Biochemist: The target is a polyketide synthase from Mycobacteriales, possibly just one domain of it: MFKRRRAEGGRPPLTAAVLHGWLVEQIAERVNCSPADIDSAQPFENYGLDSRAAVQLSGKLEKLVEQRLSPAILFEYQTIDDLTVHLADRLQLSAR

The starting design is an 81-residue minibinder: SEDFIDRFVRALEGLPFDRKLIVFALVVSRVIDEITEEQFERLIDVLRRILREHGDPELEREFVRRIRDEFREALERRRRR

Folding the sequences together gives this model.
């Protein structure tokens, strides 16, 4: 019948670039700004990301990376860049 | 006479709120495979006290839920070994 070419396709594999972009989108959504307005080197606090949103985002991040993460991870790695570097190293992600 | 949880509570004194949460989560992750259910509930009491002082009940529920899930998984790991 119809032979699926990409029955499982549709998401790029998780790389550091994909993780970084995902974090930008998540922060932009939670603080109600355009992703283009996110400076990934700024602390989450500077965007008004409150403690509840940070903990909730860590839970979504757990599901994305399929590993248990500290609910305090966004307090420990306080920028998108720092968090991306940490997770890329811990998970052995490709840069791209 | 003082056990590790009592020392832990003392070590948290004077830390800023965000630092208390970081330290709490790190300590729990280090001990979670070894502690008893009674010790875990004592740690949860500590966490609730920290979070109630902050005054955000939704954060309290979410953080506690995450830590309880971690302990449930630790108990499952013990059963599989």
């Amino acid at each position: 019948m119809f032979k699926r070419r990409r029955a499982e396709g549709g998401r790029p594999p998780l790389t550091a670039a994909v993780l970084h972009g995902w974090l930008v989108e998540q922060i932009a959504e939670r603080v109600n700004c355009s992703p283009a307005d996110i400076d990934s080197a700024q602390p989450f606090e500077n965007y008004g990301l409150d403690s509840r949103a940070a903990v909730q985002l860590s839970g979504k991040l757990e599901k994305l990376v399929e590993q248990r993460l500290s609910p305090a991870i966004l307090f420990e790695y306080q920028t998108i860049d720092d968090l991306t570097v940490h997770l890329a190293d811990r998970l052995q992600l490709s840069a791209r | 006479s003082e056990d590790f949880i009592d020392r832990f509570v003392r070590a948290l004194e004077g830390l800023p709120f965000d630092r208390k949460l970081i330290v709490f989560a790190l300590v729990v992750s280090r001990v979670i495979d070894e502690i008893t259910e009674e010790q875990f509930e004592r740690l949860i009491d500590v966490l609730r006290r920290i979070l109630r002082e902050h005054g955000d009940p939704e954060l309290e529920r979410e953080f506690v839920r995450r830590i309880r899930d971690e302990f449930r998984e630790a108990l499952e790991r013990r059963r599989r070994r």

Where do they meet?

Structural biologist: The target site combines helical residues S51, R52, V55, S58, G59, E62, F75 and E76 with a loop running from R68 to A72. From binder helix 2, L21 and I22 rest on target F75. From helix 4, L59, F63, R66 and I67 cover the surface around target V55 and P71, while binder D56 and E73 form salt bridges with target R52 and R68, respectively. These structures are computed, and every verdict on binding is a prediction from the modelled interface, not a measurement.

Biochemist: Call the best design so far the template. What does the first trial, R to H at binder position 66, do?

Structural biologist: Predicted affinity is lower, so the template stays. R66 hydrogen-bonds to target S58 and the backbone of V55 and L69, forms a salt bridge with target E62, and lies against S58 and P71. The histidine variant has no reliable pose, so its contacts are unknown.

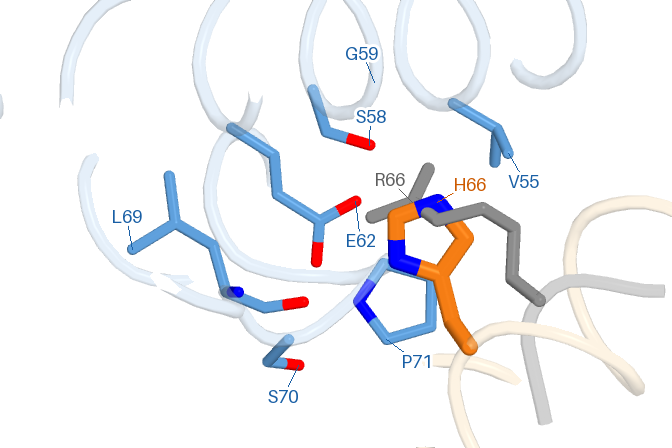
R to H at position 66, with the old side chain gray, the new one orange and target residues, including S58, E62 and P71, blue. The close-ups each come from a single predicted structure, whose polar contacts are dashed; only those that persist from model to model count as bonds in the text.

Biochemist: And R to T at position 66?

Structural biologist: That is predicted to weaken binding greatly. Again the binder cannot be placed with confidence. Threonine is short and neutral, so it presumably cannot span the target groups that arginine links.

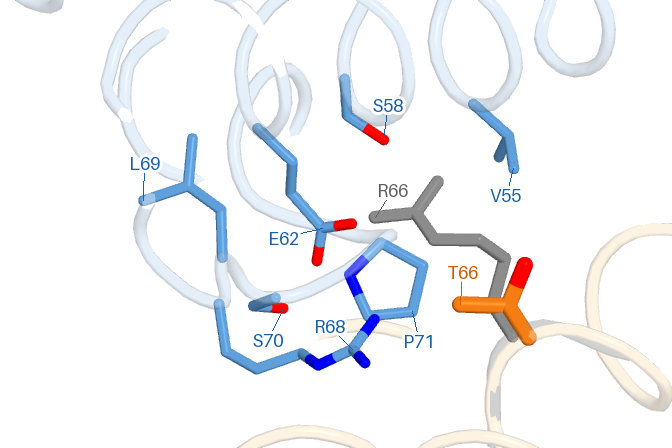
R to T at position 66, laid onto the earlier pose, near target V55, S58, E62 and L69.

Biochemist: What about D to E at position 18, in helix 2?

Structural biologist: Predicted affinity is higher, and E18 enters the template. Aspartate only grazes target S51 and F75, whereas glutamate hydrogen-bonds to S51 and rests against F75. The charge is the same, so the extra methylene probably supplies useful reach.

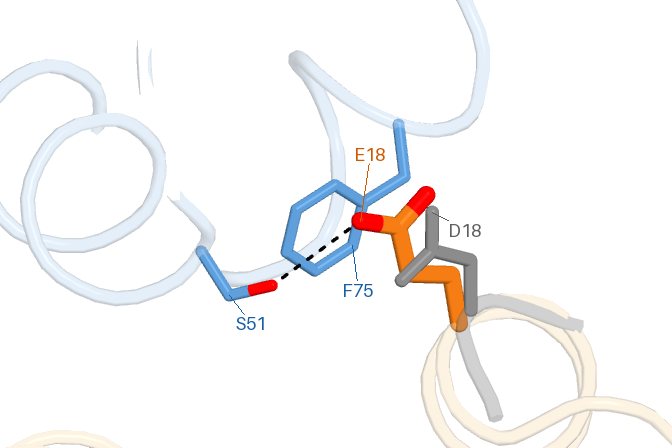
D to E at position 18, beside target S51 and F75.

Biochemist: How does E to Y at position 70, in helix 4, fare?

Structural biologist: It is predicted to weaken binding. Glutamate has little contact with target R68, while tyrosine lies along target L69, S70 and P71. The binder shifts, gaining hydrogen bonds from E18 to the target S51 backbone and from S29 to target S70, plus contact between A25 and target A72. But E18 and L21 leave target F75, and E58 stops packing against target R52. Those losses may outweigh the gains.

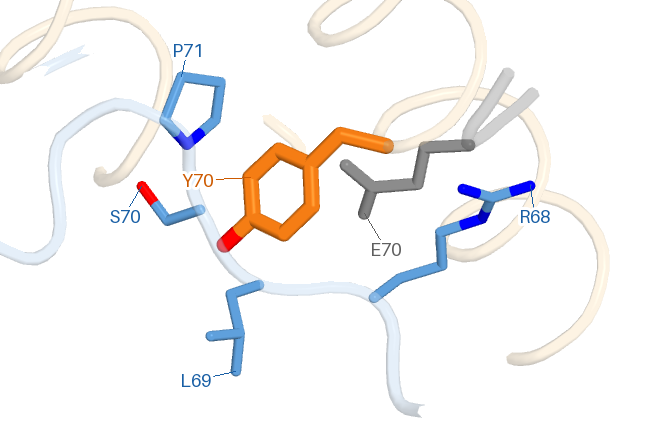
E to Y at position 70, with target R68, L69, S70 and P71.

Biochemist: What happens with L to E at position 59, in the same helix?

Structural biologist: Predicted affinity is lower. Leucine sits against target S51 and V55; glutamate instead makes a salt bridge with R52 and a hydrogen bond to Q56. The pose moves, pulling binder E18 and L21 off target F75 and bringing E18 near the like-charged target D50. The new polar contacts seem a poor trade for nonpolar packing.

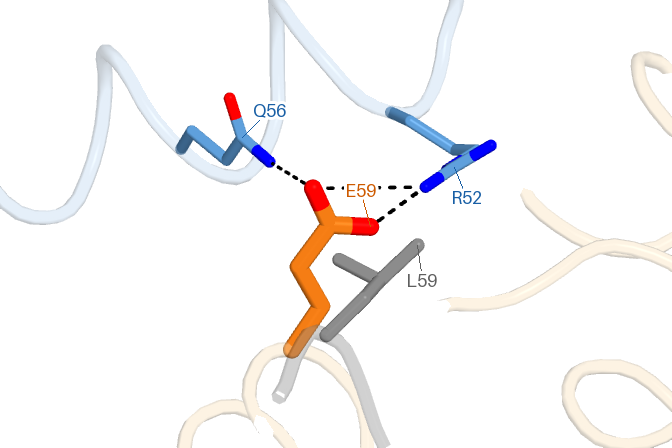
L to E at position 59, with the old binder laid onto the new pose, near target R52 and Q56.

Biochemist: And F to Y at position 17, in helix 2?

Structural biologist: Predicted affinity is much lower. Either ring only brushes target S51. Binder E18 loses its packing against target F75, while E73 gains packing against target R68, but these small changes don't explain so large a drop.

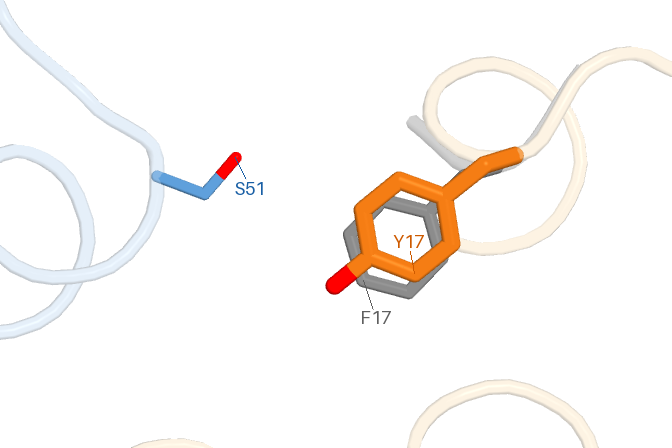
F to Y at position 17, beside target S51.

Biochemist: What does R to Y at position 66 give?

Structural biologist: A large fall in predicted affinity. No dependable pose emerges. Tyrosine is long, but its rigid, neutral ring probably cannot reproduce arginine's hydrogen bonds to the target backbone, and it offers target E62 no countercharge.

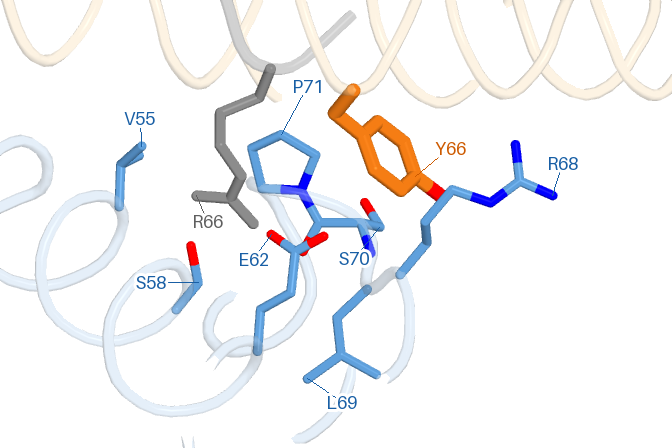
R to Y at position 66, among target V55, S58, E62, L69 and P71.

Biochemist: How about A to V at position 25, in helix 2?

Structural biologist: This substitution is predicted to weaken binding. Both residues make only marginal contact with target S70 and A72, so the contacts offer no clear cause. Branched valine suits helices less well than alanine, which might contribute.

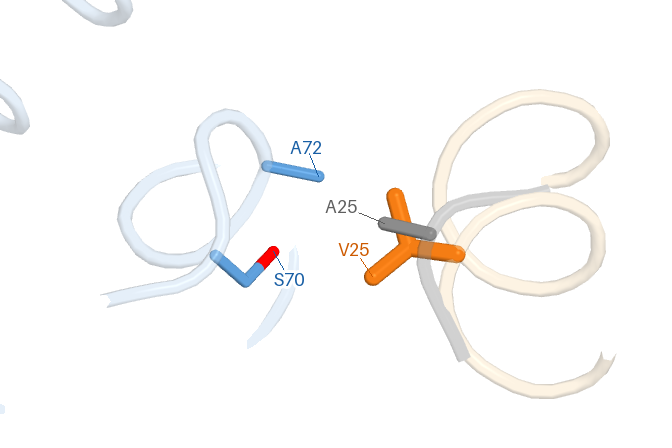
A to V at position 25, near target S70 and A72.

Biochemist: And R to M at position 30, further along that helix?

Structural biologist: Predicted affinity is higher, so M30 joins E18 in the template. Neither arginine nor methionine touches the target consistently. The effect may be indirect, through the binder's charge or fold, but the contacts don't account for it.

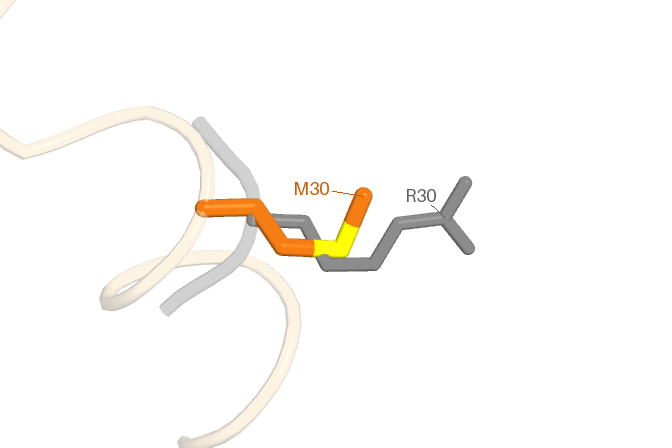
R to M at position 30, with no target residue close enough to be drawn.

Biochemist: What comes of D to G at position 69, in helix 4?

Structural biologist: Binding is predicted to weaken sharply. Both residues merely skim target R68, so no lost contact explains it. Glycine's flexibility could loosen the helix that carries binder L59 and R66.

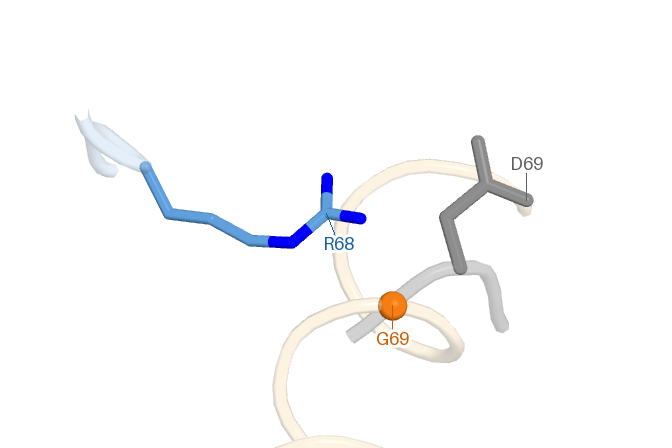
D to G at position 69, beside target R68.

Biochemist: What does L to E at position 59 do now that the template has M30?

Structural biologist: Predicted affinity is far lower. The template's leucine still covers target S51 and V55, and this time the variant has no trustworthy placement. Putting a carboxylate against valine would likely cost it favorable contact with water.

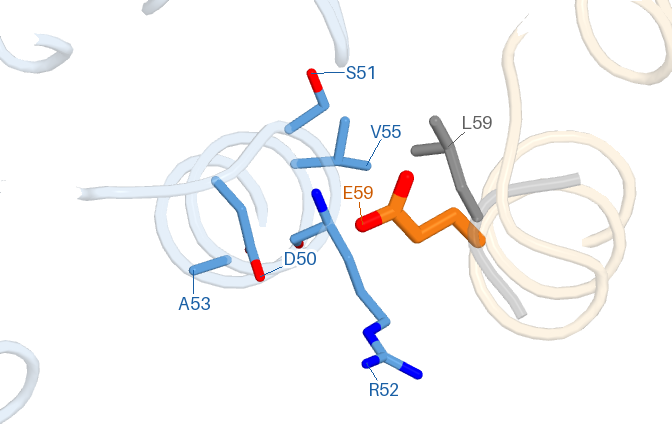
L to E at position 59, laid onto the earlier pose, near target D50, S51, R52 and V55.

Biochemist: And the trial of R to Q at position 66?

Structural biologist: It is predicted to weaken binding substantially. Glutamine keeps the hydrogen bonds to target S58 and the V55 backbone, and the contact with P71, but loses the L69 backbone bond and the salt bridge to target E62. The binder also shifts, taking E18 and L21 off target F75 and I22 off target E76. Preserving part of arginine's network is apparently not enough.

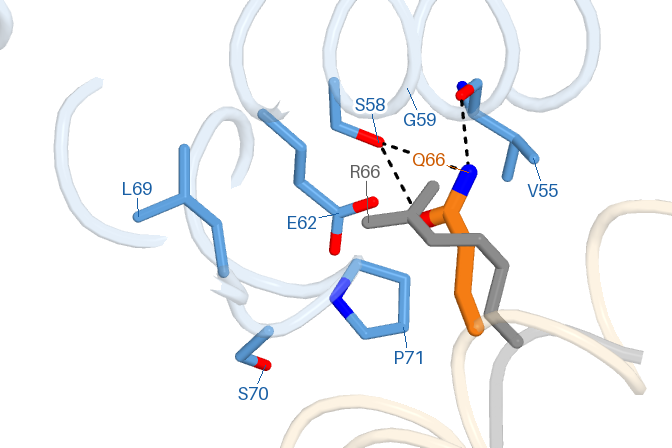
R to Q at position 66, with target V55, S58, E62, L69 and P71.

Biochemist: What about L to K at position 26, in helix 2?

Structural biologist: That is predicted to strengthen binding, and K26 is carried forward with E18 and M30. Leucine has no lasting contact with the target, whereas lysine forms a salt bridge with target E76. A long, positive side chain seems to put an idle position to work at the edge of the site.

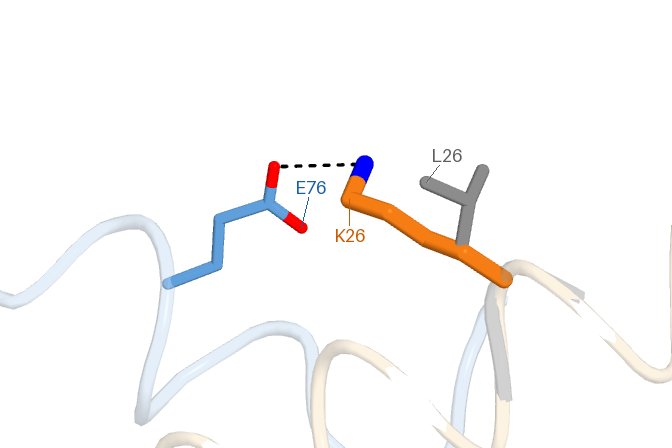
L to K at position 26, beside target E76.

Biochemist: And L to K at position 59?

Structural biologist: Here predicted affinity is much lower. Leucine's packing against target S51 and V55 gives way to an uncertain pose. Target R52 might repel lysine, but glutamate also fares poorly, so the simpler inference is that this spot prefers a nonpolar side chain to either charge.

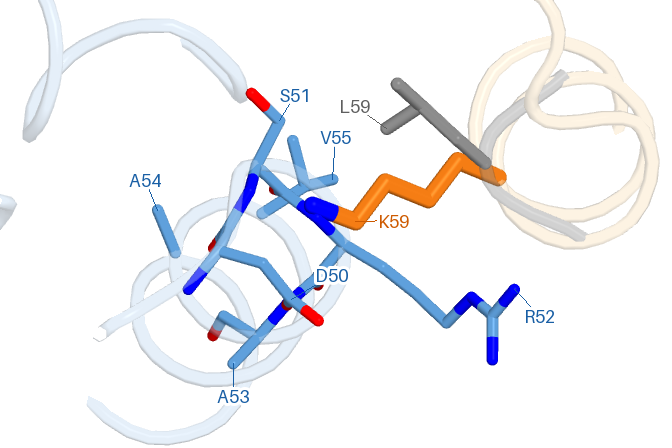
L to K at position 59, laid onto the earlier pose, near target S51, R52 and V55.

Biochemist: How does R to H at position 66 fare on this template?

Structural biologist: Binding is predicted to be far weaker. Histidine hydrogen-bonds to target E62 and leans on R68 and P71, but lacks arginine's salt bridge and its bonds to S58 and the backbone. Elsewhere, the binder's own E62 gains a hydrogen bond to target Q56, while binder D56 loses its salt bridge with target R52. Histidine looks too short, and is usually neutral.

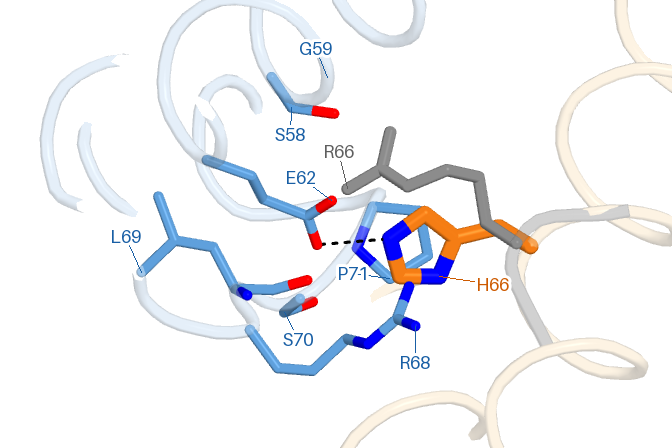
R to H at position 66, among target S58, E62, R68 and P71.

Biochemist: And L to E at position 59, with K26 present?

Structural biologist: Predicted affinity drops steeply. With leucine gone from target S51 and V55, the pose is again unresolved. The salt bridge added on helix 2 does not appear to make that packing dispensable.

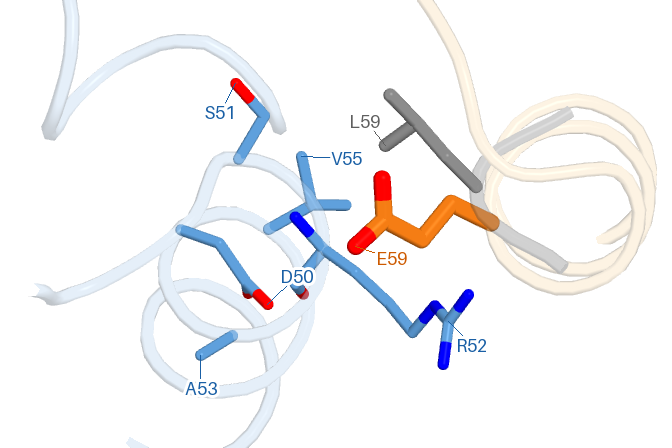
L to E at position 59, laid onto the earlier pose, with target D50, S51, R52 and V55.

Biochemist: What does I to Y at position 22, in helix 2, do?

Structural biologist: It is predicted to weaken binding greatly, so isoleucine stays. I22 nestles against target F75 and E76, whereas tyrosine retains only E76. The larger ring probably fits poorly beside F75, giving up a hydrophobic contact.

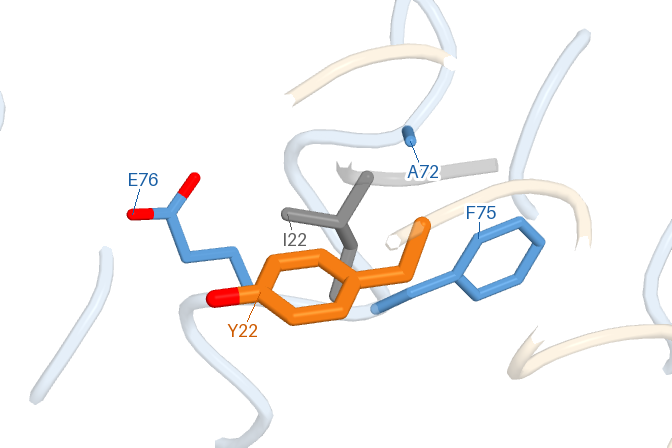
I to Y at position 22, near target A72, F75 and E76.

Biochemist: Which design is best overall?

Structural biologist: The one combining D to E at position 18, L to K at position 26 and R to M at position 30. Its predicted affinity is much higher than the starting design's, and its interface is modelled with confidence. Its sequence is: SEDFIDRFVRALEGLPFERKLIVFAKVVSMVIDEITEEQFERLIDVLRRILREHGDPELEREFVRRIRDEFREALERRRRR

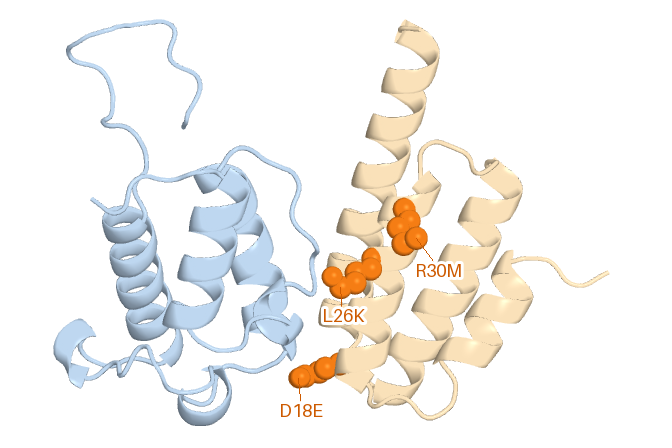
The whole final complex, with the target pale blue, the binder pale orange and side chains that differ from the start as orange spheres.

Biochemist: So what does this target want from a binder?

Structural biologist: On helix 4, the predictions favor arginine at 66, apparently for the reach, charge and hydrogen bonding that link target S58, E62 and the nearby backbone. They favor nonpolar leucine at 59 against target V55. Binder F63 and I67 add packing around target P71, and D56, E58 and E73 pair with target arginines, though no trial tests those positions.

On helix 2, they favor E18 and a compact hydrophobic I22, which join L21 around target F75, and a positive residue at 26 for target E76. M30 is preferred for no evident reason.

They disfavor replacing R66, putting a charge at 59, and introducing tyrosine at 17, 22 or 70, valine at 25 or glycine at 69. New contacts may not pay when they displace existing ones, and positions that hardly meet the target can still change predicted affinity.